The target was the iron-binding zinc finger CDGSH type domain-containing protein.

Target sequence: MSVTIKVMDDGPFMVMGDFDIVDMEGRKFQFDKAQPIALCRCGKSASEPFCDGNHITMAYKSRVRA

Starting nanobody, numbered sequentially rather than by an antibody scheme: QVQLQESGGGLVQAGGSLRLSCAASGNISYIINMGWYRQAPGKEREFVASINVYGVTKYADSVKGRFTISRDNAKNTVYLQMNSLKPEDTAVYYCAVIDLDLDPDFRFTLYWGQGTQVTVSS

Here is the predicted structure of the unmutated complex.
């Protein structure tokens, strides 16, 4: 099963599929696997690596096209 | 659409306490962040406190130790307990909610309440 990562305009990475998220030491982050996951791109989340909406409040701007 | 209903504002003497509430209703998908902002006359709206979906809180330096934010996820409600109130806390307090629409395109939307007046007299 593939994993899809959608790079949102002015926002997080949205990750869909079956995957693990591990820190630099290989330990797994716990998260609700029943939902798509939003990963911080703006660097301002209080709960990194997960998005908490601060890209909105900090007016993060980024548009990327392949 | 998400509707926000604020309550709990009013007039209080310095040193007193108030508890603000903000209930979110309507087409809620996934509330990722809730918070409070305030605007005093002639000033820009400023951040007061927030609590994200993971329970992590943030506070402006001016309110740390005096204000406590909490949320009740079952009621989609955020609270602000304001203790040791000072005249400089006088402002209109606005609830803010960030909803993530999981279907179909993962839109993040910031909603604002109408504001509730808090007045702290000396």
């Amino acid at each position: 099963m593939s994993v899809t990562i959608k790079v949102m305009d002015d926002g997080p990475f949205m990750v869909m599929g079956d995957f693990d998220i591990v820190d630099m030491e290989g330990r797994k982050f716990q998260f609700d696997k029943a939902q798509p996951i939003a990963l911080c791109r703006c660097g301002k989340s209080a709960s990194e690596p997960f998005c908490d909406g601060n890209h909105i409040t900090m007016a993060y701007k980024s548009r990327v096209r392949a | 659409q998400v509707q926000l209903q604020e309550s709990g504002g009013g007039l209080v003497q310095a040193g007193g306490s108030l508890r603000l509430s903000c209930a979110a209703s309507g087409n809620i998908s996934y509330i990722i962040n809730m918070g409070w902002y305030r605007q005093a006359p002639g000033k820009e709206r400023e951040f007061v406190a927030s609590i994200n979906v993971y329970g992590v809180t943030k506070y402006a330096d001016s309110v740390k130790g005096r204000f406590t934010i909490s949320r009740d996820n079952a009621k989609n409600t955020v609270y602000l307990q304001m203790n040791s109130l000072k005249p400089e806390d006088t402002a209109v307090y606005y609830c803010a909610v960030i909803d993530l629409d999981l279907d179909p395109d993962f839109r993040f939307t910031l909603y604002w309440g109408q504001g509730t007046q808090v007045t702290v007299s000396s």

All structures were computed models of the complex, and all binding outcomes were predictions drawn from them, not measurements.

In step 1, L100→M in the binder's CDR3 left predicted affinity essentially unchanged. L100 had only grazed target M14, whereas methionine rested against it, and the backbone of binder P104 gained a hydrogen bond to target K6. These additions brought no evident benefit, and the starting design remained the parent sequence.

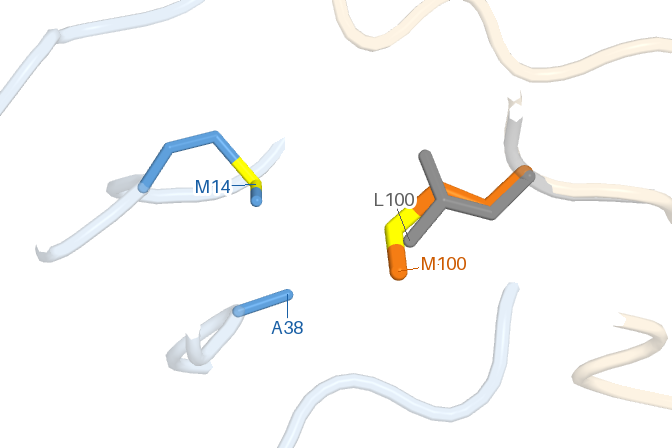
L100→M near target M14 and A38, with the old side chain in gray, the new one in orange and target residues in blue. Only one of the repeated predictions is pictured each time, with dashes for its possible hydrogen bonds; a bond that most other predictions lack is treated as absent in the text.

Step 2 combined N33→Q + V56→G, and predicted affinity rose. In CDR1, Q33 kept the hydrogen bond to the backbone of target D52 and added one to target N54, probably through its longer reach. In CDR2, glycine gave up valine's packing against target A46. Binder K58 also gained a hydrogen bond to the backbone of target K44, and binder F108 met target G53. Both mutations entered the parent sequence, although this step could not separate their effects.

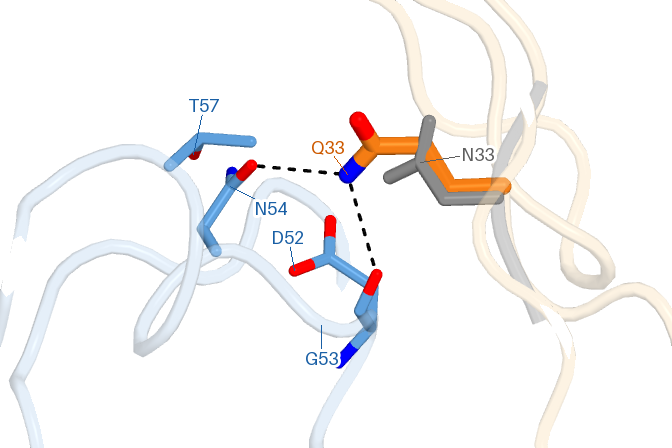
N33→Q beside target D52, G53, N54 and T57.

Predicted affinity fell in step 3 with the reversion Q33→N. Asparagine still bonded to the backbone of target D52 but no longer to N54, and binder F108 lost its contact with target G53. Because G56 stayed in the binder, this isolated a benefit of glutamine, which was retained.

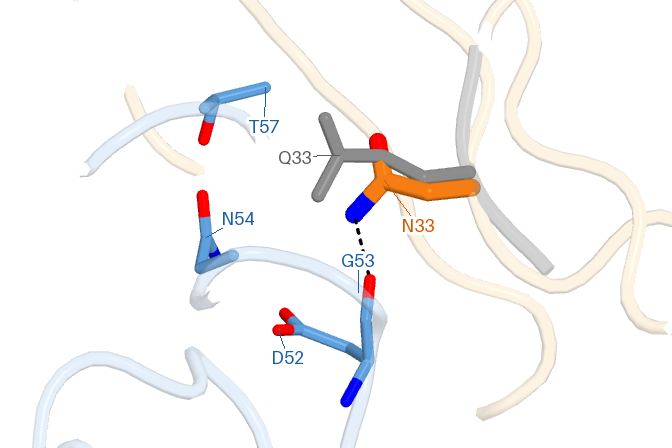
Q33→N with target D52, G53, N54 and T57.

Step 4, Y30→F in CDR1, made no appreciable difference to predicted affinity and was not adopted. Tyrosine had brushed target Q35, and phenylalanine had no consistent partner, suggesting that the hydroxyl contributed little.

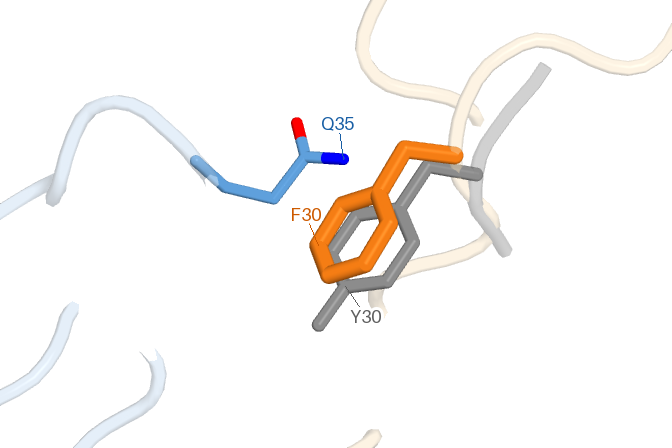
Y30→F next to target Q35.

With G56→Y in step 5, predicted affinity fell. Tyrosine lay against target A46 and S47, which glycine had scarcely reached, but binder F108 lost its packing against target G53. A bulky ring at this target loop may have shifted the binder's seating, and glycine was kept.

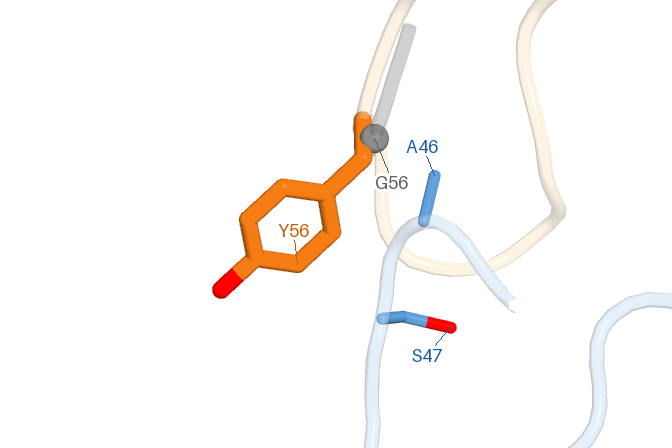
G56→Y alongside target A46 and S47.

Step 6 introduced N52→Q in CDR2, and predicted affinity fell sharply. Binder N52 had formed hydrogen bonds with target S47 and D52 while also resting against the latter. The variant could not be placed reliably, so its contacts were unknown. The extra methylene that helped at binder position 33 plausibly did not fit this polar site, and N52 stayed.

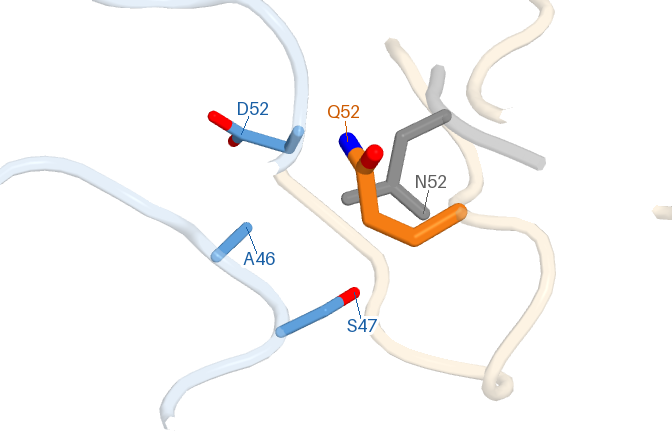
N52→Q among target A46, S47 and D52.

The CDR3 pair T109→L + L110→T lowered predicted affinity in step 7 and was discarded. Position 109 lost its marginal contact with target I56, and T110 only skimmed that residue where leucine had packed against it. Binder F108 exchanged target G53 for M14, and binder D105 gained a salt bridge to target K6. Poorer hydrophobic cover of I56 may have outweighed the gains, but neither mutation was tested alone.

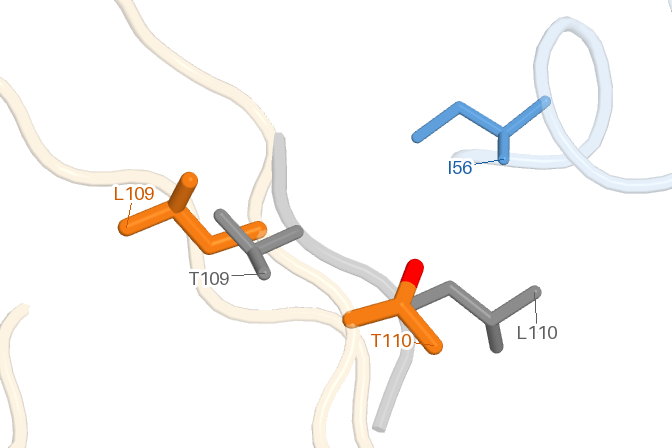
T109→L + L110→T near target I56.

In step 8, K58→E in CDR2 raised predicted affinity. Glutamate preserved the packing against target A46 and replaced lysine's hydrogen bond to the backbone of target K44 with one to target N54. That bond apparently compensated for the nearby negative charge of target D52. Binder F108 again lost target G53, so an improvement did not require that contact. E58 joined Q33 and G56 in the parent sequence.

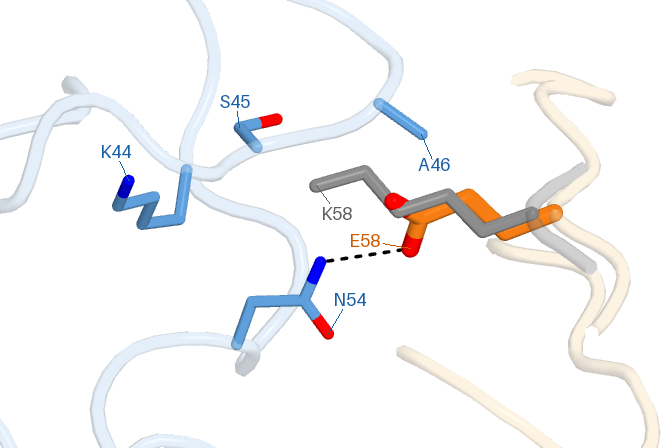
K58→E with target K44, S45, A46 and N54.

Step 9 tested F108→Y in CDR3, and predicted affinity fell. Both rings sat against target P12, C51, H55 and I56, and binder L102 gained contact with target P36, so the contacts did not explain the loss. One possibility was the cost of burying a hydroxyl without a hydrogen-bond partner. Phenylalanine was retained.

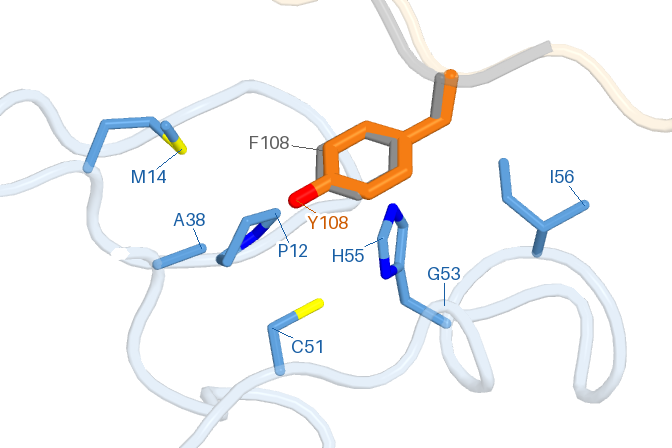
F108→Y amid target P12, M14, C51, H55 and I56.

At the same position, F108→H caused a large fall in predicted affinity in step 10 and was rejected. No dependable binding arrangement emerged. The smaller, more polar imidazole was probably a poor substitute for a phenyl ring in the largely hydrophobic pocket around target P12, C51 and I56.

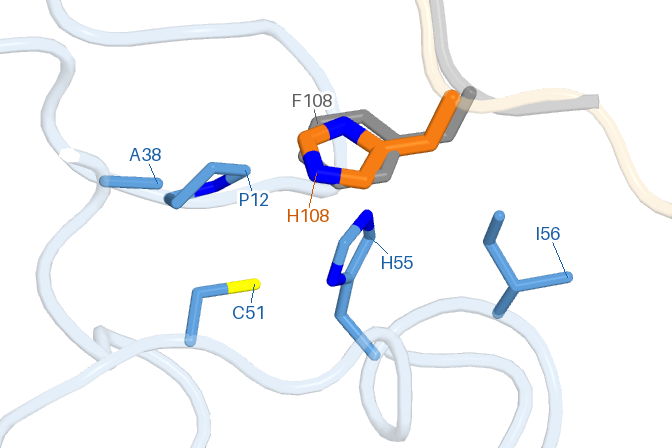
F108→H with target P12, A38, C51, H55 and I56.

Step 11 repeated Q33→N, now with E58 in the binder, and predicted affinity fell again. The bond to the backbone of target D52 survived, while the bond from position 33 to target N54 disappeared. Binder E58 no longer lay close to the like charge of D52, but any relief seemed insufficient, and Q33 remained.

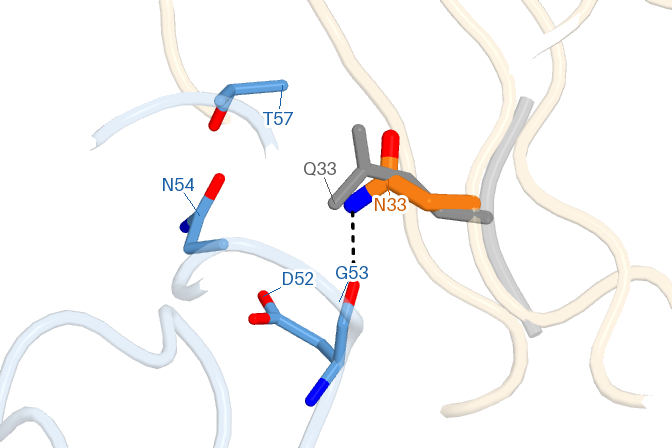
Q33→N near target D52, G53, N54 and T57.

In step 12, E58→M + F106→K lowered predicted affinity. The binder's new methionine contacted target A46 and the target's own M58, removing the charge conflict but also the hydrogen bond to target N54. In CDR3, F106 had spread across target K6, M8, M14, M16 and P36, of which lysine kept only M14 and P36. New packing of binder Y30 on target Q35 and binder L102 on target P36 did not make up the difference. Either mutation could have been responsible, and neither was kept.

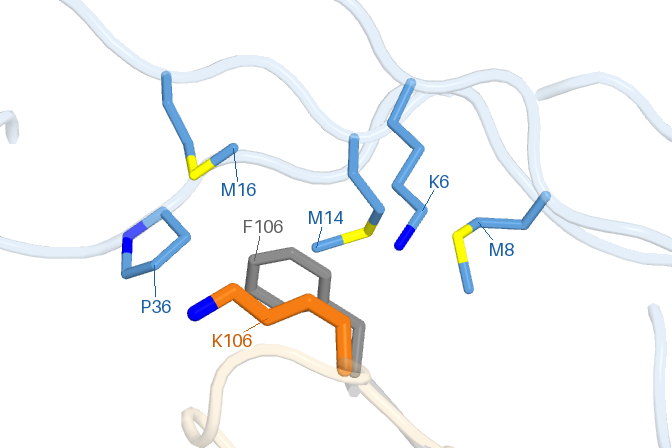
F106→K beside target K6, M8, M14, M16 and P36.

Step 13 paired D105→S + F108→L in CDR3, and predicted affinity fell steeply. The modeled complex was too uncertain for contacts to be assigned. Binder D105 had made only glancing contact with target M8, whereas F108 had occupied the pocket, making loss of the ring the likelier, though unproven, cause. The pair was dropped.

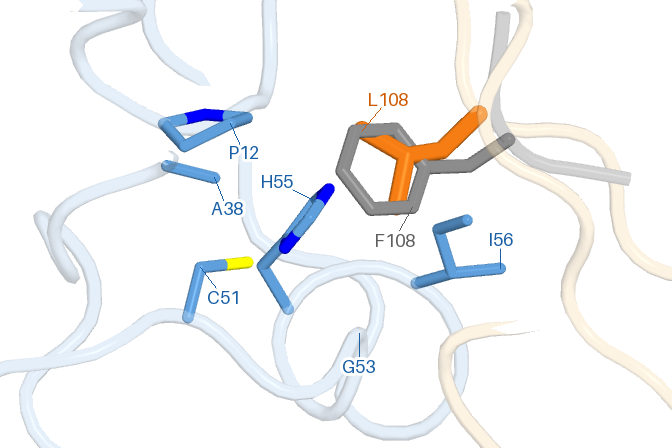
F108→L among target P12, C51, H55 and I56.

Y54→D + L102→F, in step 14, produced a large fall in predicted affinity and was set aside. In CDR2, aspartate formed a hydrogen bond to target S47 but lost tyrosine's packing against S47 and F50. In CDR3, phenylalanine leaned on target P36, where leucine had only grazed Q35. Trading an aromatic contact for a small charged group plausibly drove the loss, although the mutations were not separated.

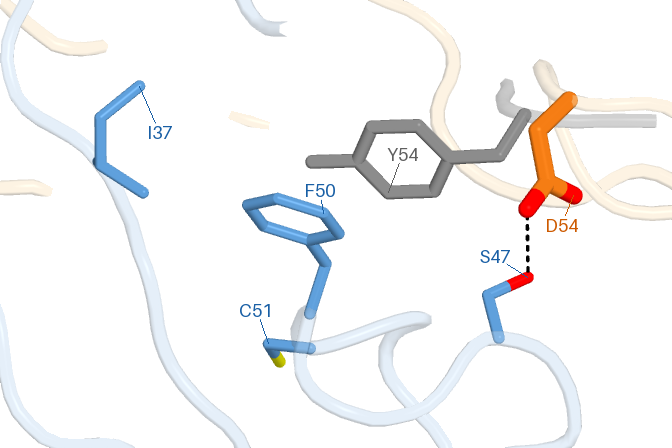
Y54→D with target I37, S47, F50 and C51.

Predicted affinity fell with Q33→H in step 15. Like asparagine, histidine bonded to the backbone of target D52 but not to N54. Added packing of binder I32 against target G53 and binder I98 against target I56 did not compensate. Glutamine was kept, its length and flexibility apparently allowing it to engage both partners.

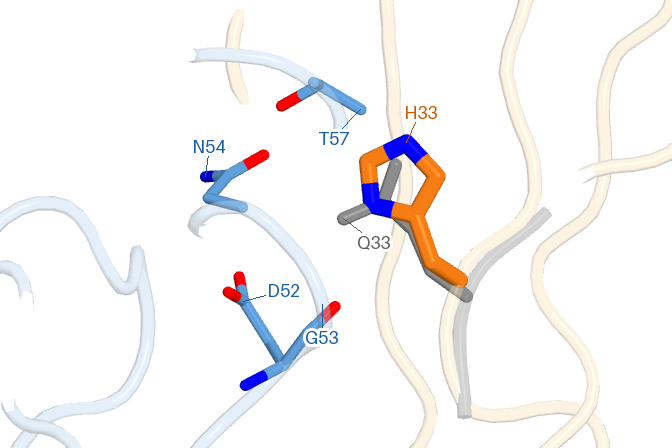
Q33→H beside target D52, G53, N54 and T57.

Step 16, F108→M, lowered predicted affinity and was not carried forward. Methionine maintained contact with target C51 and H55 but lost P12 and I56. Hydrophobicity alone therefore seemed insufficient, with the breadth of a phenyl ring needed to span the pocket.

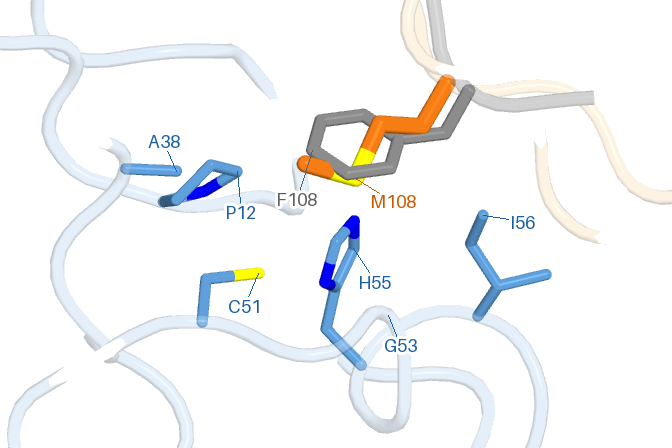
F108→M amid target P12, C51, H55 and I56.

After T57→V in step 17, predicted affinity held steady, and the parent sequence was unchanged. This CDR2 threonine had made only faint contact with target A46, and the similarly sized valine made none that persisted, consistent with a peripheral position.

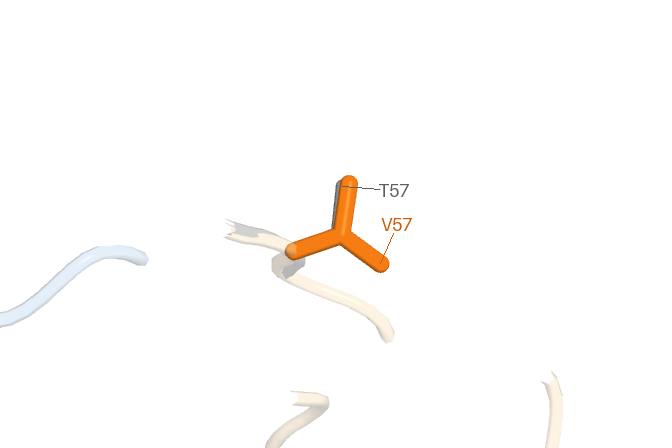
T57→V, with no target residue close enough to be drawn.

Step 18 introduced Y30→R, and predicted affinity rose. In the parent sequence, this CDR1 tyrosine had no stable contact, whereas arginine formed a hydrogen bond to target Q35. Its long, flexible side chain probably brought a donor to a partner that neither tyrosine nor phenylalanine had engaged well. R30 was added to the parent sequence.

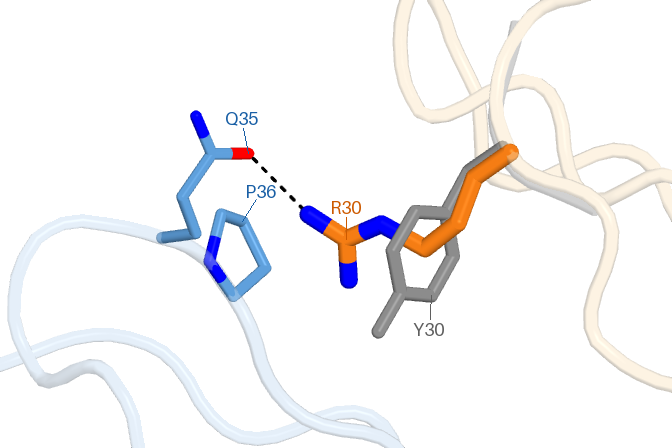
Y30→R near target Q35 and P36.

In step 19, F106→G lowered predicted affinity. The ring's broad contact with target K6, M8, M14, M16 and P36 shrank to slight contact with M8 and M14. Glycine presumably left this methionine-rich strand surface uncovered and may also have loosened CDR3, so F106 was retained.

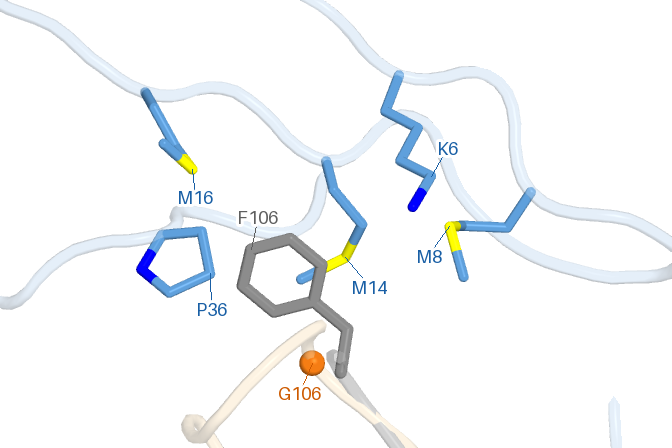
F106→G with target K6, M8, M14, M16 and P36.

The best design overall came from step 18 and carried Y30→R + N33→Q + V56→G + K58→E. Its predicted affinity was far above that of the starting nanobody, and its interface was modeled with moderate confidence.

Final sequence: QVQLQESGGGLVQAGGSLRLSCAASGNISRIIQMGWYRQAPGKEREFVASINVYGGTEYADSVKGRFTISRDNAKNTVYLQMNSLKPEDTAVYYCAVIDLDLDPDFRFTLYWGQGTQVTVSS

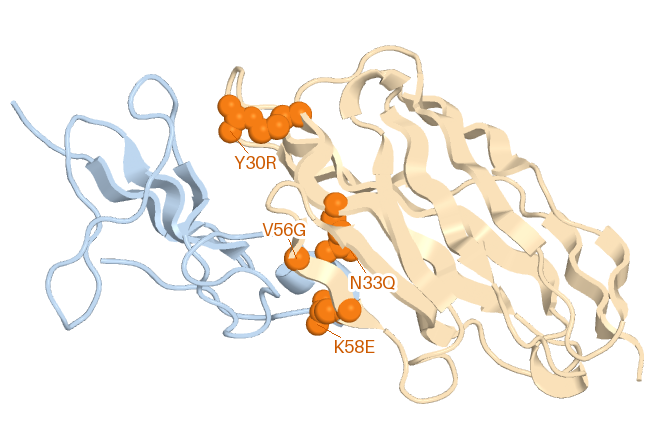
The whole final complex, with the target in pale blue, the binder in pale orange and side chains that differ from the start as orange spheres.

Taken together, the predictions favored a binder that covered the target's hydrophobic surfaces with CDR3 and met its polar residues with CDR1 and CDR2. Binder position 108 called for phenylalanine in the pocket of target P12, M14, C51, H55 and I56, outperforming tyrosine, methionine and especially histidine. Binder F106 suited the methionine-rich strands. Paired mutations also suggested keeping an aromatic residue at binder position 54, against target S47 and F50, and leucine at 110, against target I56. Binder I32 and I98 lay against target D52 and G53, respectively, but were never varied.

Among the polar contacts, the models favored side chains of matching reach: a short asparagine at binder position 52 for target S47 and D52, glutamine at 33 for target N54 and the D52 backbone, glutamate at 58 for target N54, and arginine at 30 for target Q35. Conservative changes at binder positions 57 and 100 made little difference. The predictions argued against lengthening binder residue 52, shortening 33, placing a bulky ring at 56, or giving up the phenyl rings at 106 and 108.